The starting design is a nanobody that sits against acylphosphatase from Campylobacterales, using all three CDRs and one framework residue. Every structure and binding outcome here comes from building and assessing computer models, and none is measured.

Target sequence: MKRYRCIVKGVVQGVWYRKHVAEAAEAAGFLGYVQNLPDGSVEAVADMEAERLEEFEKILKKGSPLSQVESIVCEEVPYDTPFHDFRIVR

Starting nanobody: EVQLVESGGGVVQPGGSLRLSCAASGSVLSLNIMAWYRQAPGKQRELVALINPADLTVSADSVKGRFTISRVNAKDTVYLQMNSLRPEDTALYYCYMLGFLGGIEEEYWGQGTLVTVSS

Predicted complex (target, then binder):
Amino acid sequence: MKRYRCIVKGVVQGVWYRKHVAEAAEAAGFLGYVQNLPDGSVEAVADMEAERLEEFEKILKKGSPLSQVESIVCEEVPYDTPFHDFRIVR
Amino acid sequence: EVQLVESGGGVVQPGGSLRLSCAASGSVLSLNIMAWYRQAPGKQRELVALINPADLTVSADSVKGRFTISRVNAKDTVYLQMNSLRPEDTALYYCYMLGFLGGIEEEYWGQGTLVTVSS
């Protein structure tokens, strides 16, 4: 079990991106959060086995009907407070 | 206080064109999401077009190829060029801004400008 922090760039704010990602991530059993960043990107942080990172990246790539994802960069980060759901952070 | 003031609405025949303008004033957020929404009578408000801080754009399928969002940051103005207008484009059109003020995500809405497409 590892924690991954992903930065998603593109048209990903104002298009219900966080809502669709949070719903799909929760349905797939991921725990974590998504948050809009001031530079127009989205931060997605989730706990998973490393083998599931590709599945999580597919959720982030799909996004919402109107989103356009240009890049996703994920990196492993140290654990902090445990996640108990998948939520939108504002 | 950020204010968004739309203009350019009016009555136009089917097949016509209009250009909407949205002038932003107040606190200026240099990397804002800007968008146009519309609401027809008895309908939910819907996204028409959006432009992000990198000038990437998306549009609703119903307006693709006909409407173009753009902005001129030096004028603090966002535009919606509407071509090949149809009766179903009749709606109140709202300017929208999503920005961060002091690290806090804030939404801003204009008052709306009415577009009527009829013969």

Numbering runs sequentially along each chain, with no antibody scheme, and residues are the nanobody's unless marked as the target's. In CDR2, L56 lies against target G10, V11 and E70, V58 meets target V11 and Q68, and N52 hydrogen-bonds to the backbone of target G10. I33, L50 and framework L47 rest on target loop residues Q13, G14 and W16, respectively. In CDR3, F100 covers target N36, L37 and P38, while E105 forms salt bridges with target R18 and R90 and a hydrogen bond with target N36.

Introduced into this binder, L31F and T57N are a large setback for predicted binding. L31 only grazes target P38, and T57 grazes target V11 and Q68. The variant cannot be placed reliably on the target, and these light contacts do not explain why. The starting design remains the current lead.

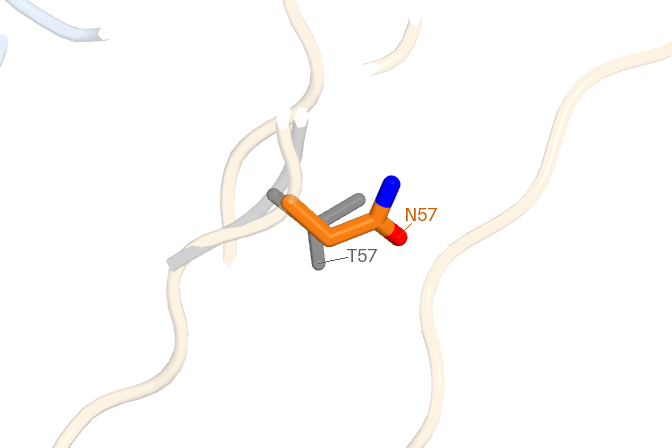
T57N laid onto the starting pose, with the old side chain gray, the new one orange and no target residue (blue in other close-ups) near enough to draw. The close-ups each come from a single predicted structure, whose polar contacts are dashed; the text follows the consensus of the predictions, so the two can differ.

On this prediction, L56T, T57P and E105Y would make binding much weaker. No dependable pose emerges. Tyrosine cannot replace the charge pairing of E105 with target R18 and R90, threonine offers less nonpolar surface than L56, and proline constrains the CDR2 backbone. Any of these could contribute.

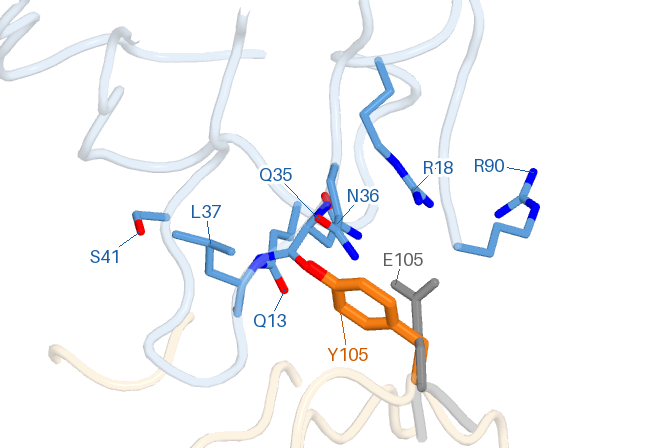
E105Y laid onto the starting pose, near target R18, N36 and R90.

For the design with L31Y, L56G and G103W, predicted affinity rises relative to the current lead. G103 has no stable contact, whereas tryptophan lies against target L37 and P38, a nonpolar patch suited to a broad ring. G56 gives up most of the leucine's packing, and Y31 has no lasting partner. Elsewhere, I33 loosens from target Q13, while N32 hydrogen-bonds to that residue and meets target G40. The tryptophan plausibly helps, though its effect is not isolated. All three substitutions carry forward.

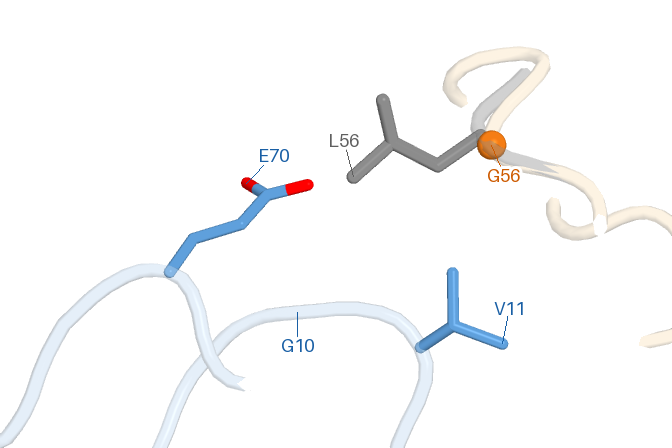
L56G beside target G10, V11 and E70.

Made together, V58T and W103V are a major setback for modelled binding. The new arrangement is uncertain, but both substitutions alter existing packing. Threonine puts a hydroxyl where V58 meets target V11 and Q68, and valine probably lacks the reach of W103 toward target L37 and P38.

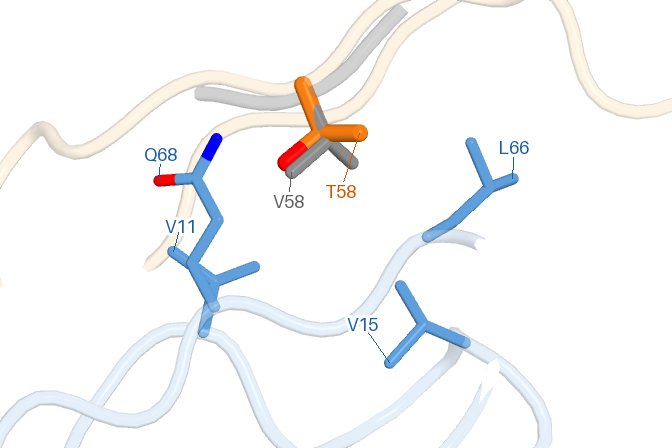
V58T laid onto the lead's pose, among target V11, V15, L66 and Q68.

L50V, G56W, V58L and G102R are predicted to make binding far weaker, and the design finds no convincing placement. L50V shortens the side chain on target G14, and V58L changes the branching against target V11 and Q68. Two glycines that skim target V11 and P38 also become bulky, so crowding or altered loop shapes may be involved.

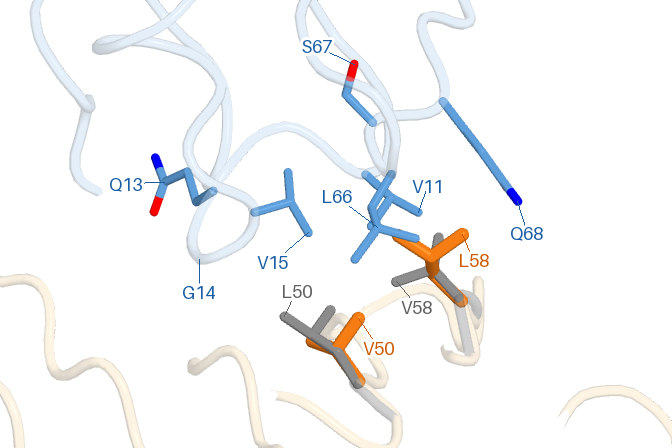
V58L and L50V laid onto the lead's pose, near target V11, G14, V15, L66 and Q68.

With N32Q and V58F, expected affinity falls far below that of the current lead. N32 hydrogen-bonds to target Q13 and fits against target G40, a geometry that a longer amide may miss. Phenylalanine may also be too large for the space V58 fills. With no trustworthy pose, both ideas remain inferences.

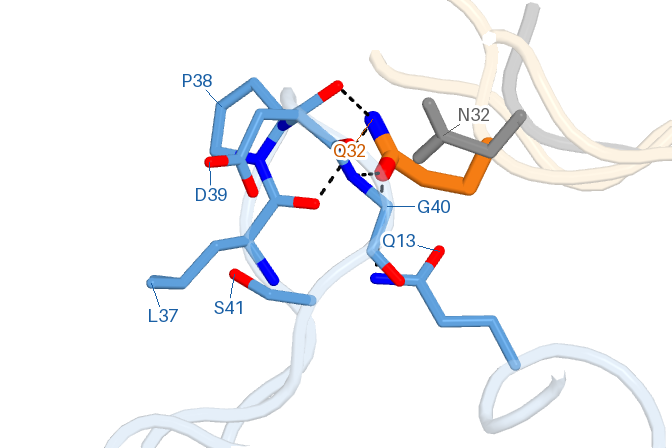
N32Q with target Q13, P38, D39 and G40.

Introduced into the current lead, N52G and G56A are a large setback for computed binding. N52 lightly touches target G10 and V11, and glycine keeps no steady contact there, while A56 only brushes target V11 and Q68. The nanobody shifts, and N32 loses its hold on target Q13 and G40. Moving a glycine within CDR2 may change the loop's preferred shape.

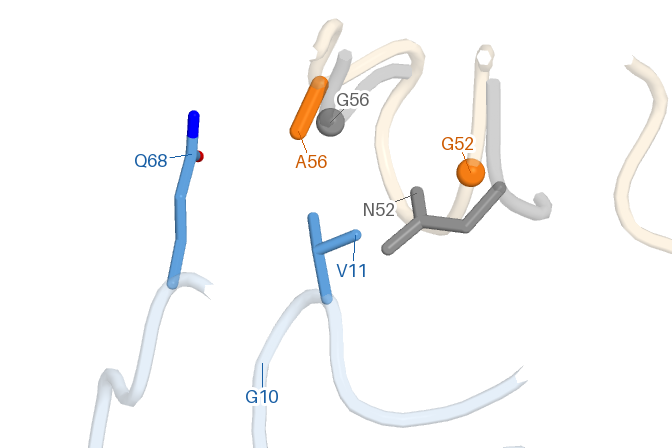
N52G and G56A beside target G10, V11 and Q68.

On this prediction, I33V, P53S, T57N and L101R would make binding stronger. V33 settles against target Q13, which isoleucine only grazes. N57 keeps the threonine's backbone hydrogen bond to target Q68, and positions 53 and 101 have no stable contact before or after. N32 packs less against target Q13 but gains a hydrogen bond to the backbone of target P38. L50 now reaches target V15 and V58 reaches target L66, suggesting a closer overall fit. The four substitutions join the current lead.

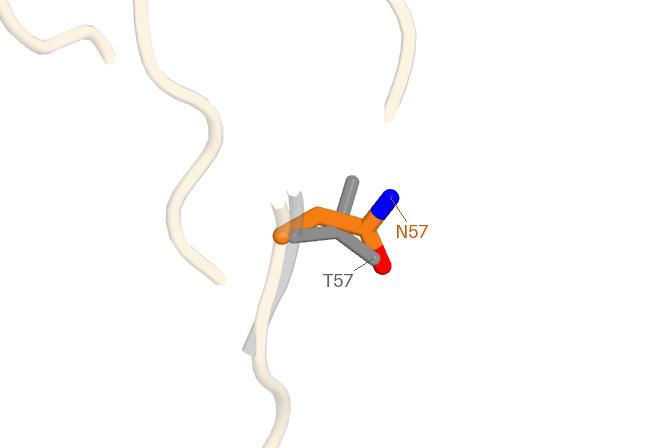
T57N, with no target residue close enough to draw.

For the L50F, N57Y and E105D design, predicted affinity drops steeply, and its position is unresolved. Aspartate keeps the charge of E105 but may be too short to reach both target R18 and N36. The new rings could also disturb the fit of L50 on target G14 and V15, or the backbone bond from N57 to target Q68.

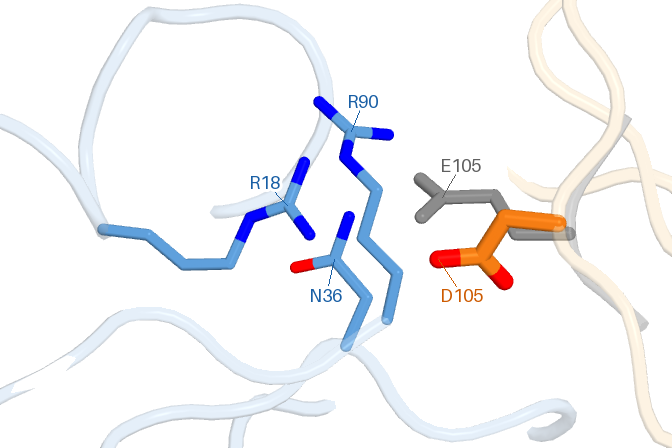
E105D laid onto the lead's pose, near target R18, N36 and R90.

The combination of N32W, L50Y, S59L and L98N is a severe setback for predicted binding, leaving no reliable pose. Tryptophan removes the small amide that bonds to target Q13 and P38, and tyrosine may crowd target G14 and V15. S59 only skims target L66, as L98 does target Q13 and N36, but their replacements may matter too.

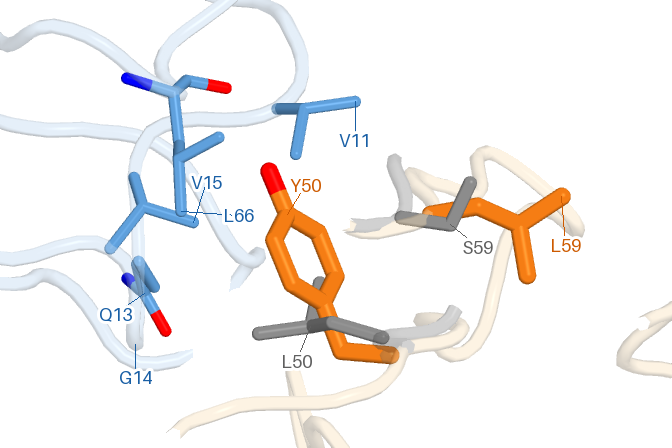
L50Y and S59L laid onto the lead's pose, near target G14, V15 and L66.

As modelled, N52F, N57Y, L98Q and W103A would make binding much weaker. F52 trades a hydrogen bond to target G10 for packing on target V11, Y57 loses the bond to target Q68, and A103 no longer reaches target P38. L47 and L50 also lose their packing on the target's G14 to W16 loop. New contacts, including hydrogen bonds from Q98 to target Q13 and from Y37 to the target G14 backbone, apparently fail to compensate.

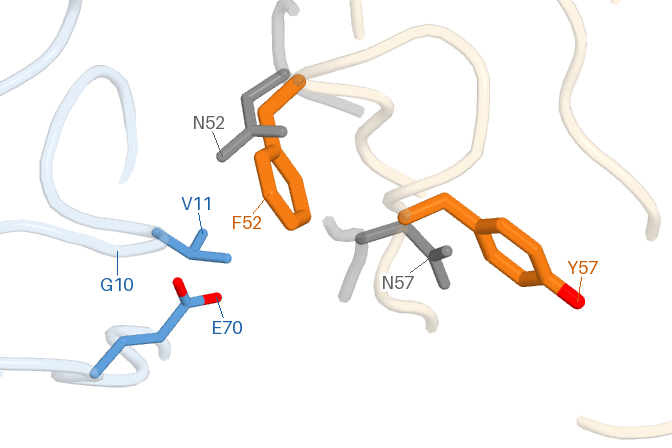
N52F and N57Y with target G10, V11 and E70.

With L50V, N52R and F100G, computed affinity falls sharply, and no clear binding mode remains. Glycine removes the ring covering target N36, L37 and P38, which is probably costly. However, the design also shortens L50 and replaces the N52 amide that bonds to target G10, so the causes cannot be separated.

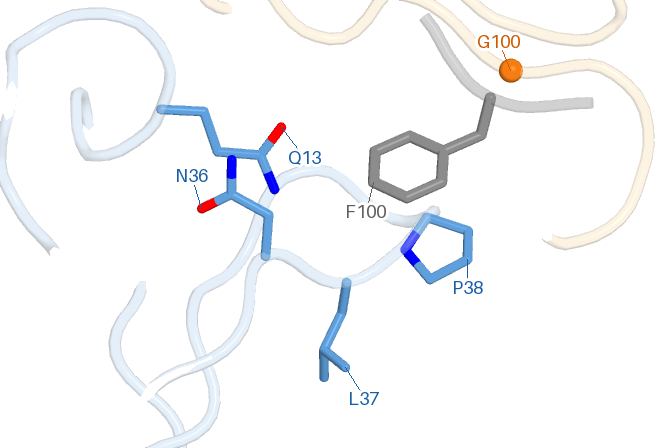
F100G laid onto the lead's pose, beside target Q13, N36, L37 and P38.

Introduced into this binder, G56V and N57T are a setback for predicted binding. V56 presses on target V11 more than glycine does, but T57 lacks the backbone bond to target Q68. Y37 and E105 gain contacts, while N32, L47 and L50 lose packing on target G40, W16 and V15, respectively. Filling the space at position 56 may compromise the fit elsewhere.

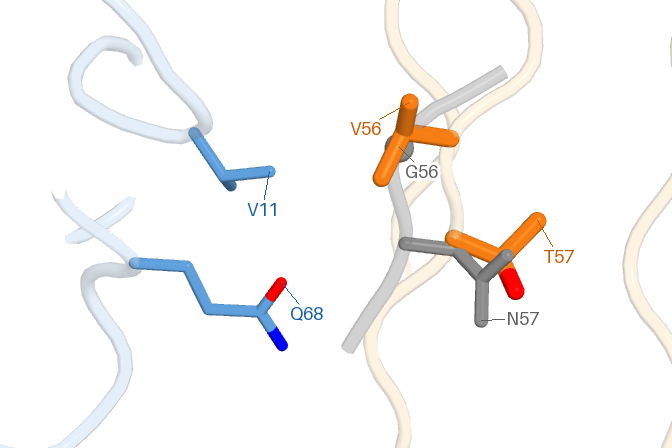
G56V and N57T beside target V11 and Q68.

On this prediction, L29P and E106R would make binding stronger. Neither position holds a steady target contact before or after, so direct interactions do not explain the gain. Y31 now rests on target D39 and G40, and L98 on target Q13, while N32 loses its hydrogen bonds and packing. Proline may reshape CDR1, and the charge reversal may act indirectly. Both substitutions enter the current lead.

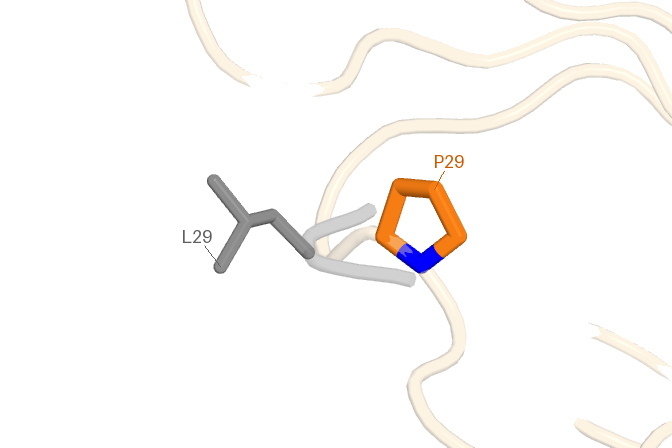
L29P, with no target residue close enough to draw.

For the design with Y31N, G56L, N57T and W103G, predicted affinity falls far below that of the current lead. N31 only brushes target P38 and D39, G103 leaves target L37 and P38, and V58 loses target L66. Position 57 stays in light contact. L56 regains its original packing on target G10, V11 and E70, which seems too little to offset the loss of two aromatic rings.

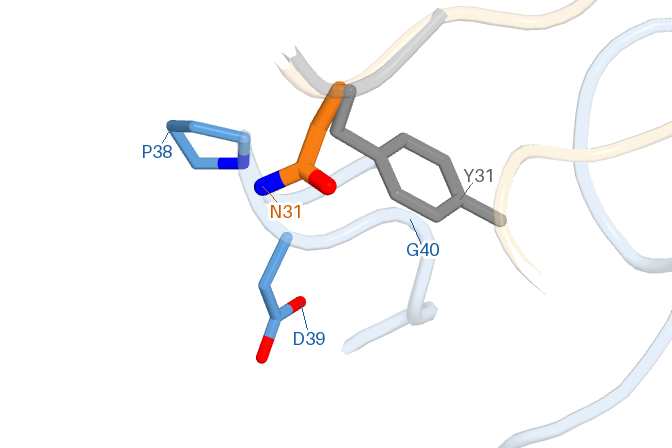
Y31N beside target P38, D39 and G40.

Together, Y31M, V58I, S59D and L98F are a large setback for modelled binding. Methionine replaces the tyrosine's packing with glancing contacts on target P38 and D39, and D59 loses the serine's light touch on target L66. Yet I58 keeps the valine's partners and adds target V15, and F98 stays on target Q13. Losing the tyrosine may matter, but the contacts only partly explain so large a drop.

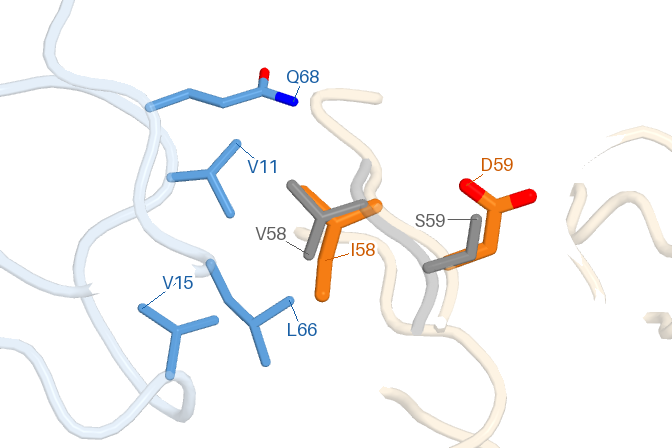
V58I and S59D with target V11, V15, L66 and Q68.

The best design overall carries L29P, L31Y, I33V, P53S, L56G, T57N, L101R, G103W and E106R. It is predicted to bind far better than the start, with a confidently modelled interface.

Final nanobody: EVQLVESGGGVVQPGGSLRLSCAASGSVPSYNVMAWYRQAPGKQRELVALINSADGNVSADSVKGRFTISRVNAKDTVYLQMNSLRPEDTALYYCYMLGFRGWIEREYWGQGTLVTVSS

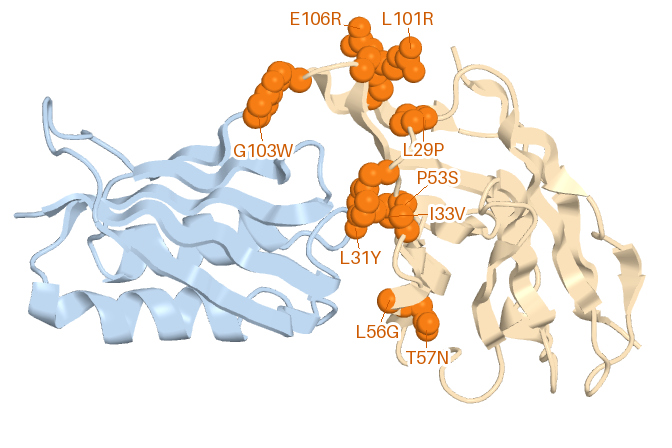
The final complex, with the target pale blue, the nanobody pale orange and side chains that differ from the start as orange spheres.

The predictions favor aromatic side chains along the target's N36 to G40 stretch: F100 on target N36 to P38, W103 on target L37 and P38, and Y31 on target D39 and G40. Moderate aliphatic side chains carry the remaining packing, with L47 on target W16, L50 on target G14 and V15, L98 on target Q13, and V58 among target V11, L66 and Q68. Glutamate at 105 supplies the charge and reach for target R18 and N36.

They also favor keeping glycine at 56, even though larger residues can add local contact. The changes to avoid are removing those aromatic rings, resizing L50, or replacing N32, N52, V58, L98 or E105. Every design changes several positions at once, so each of these preferences is inferred from combinations.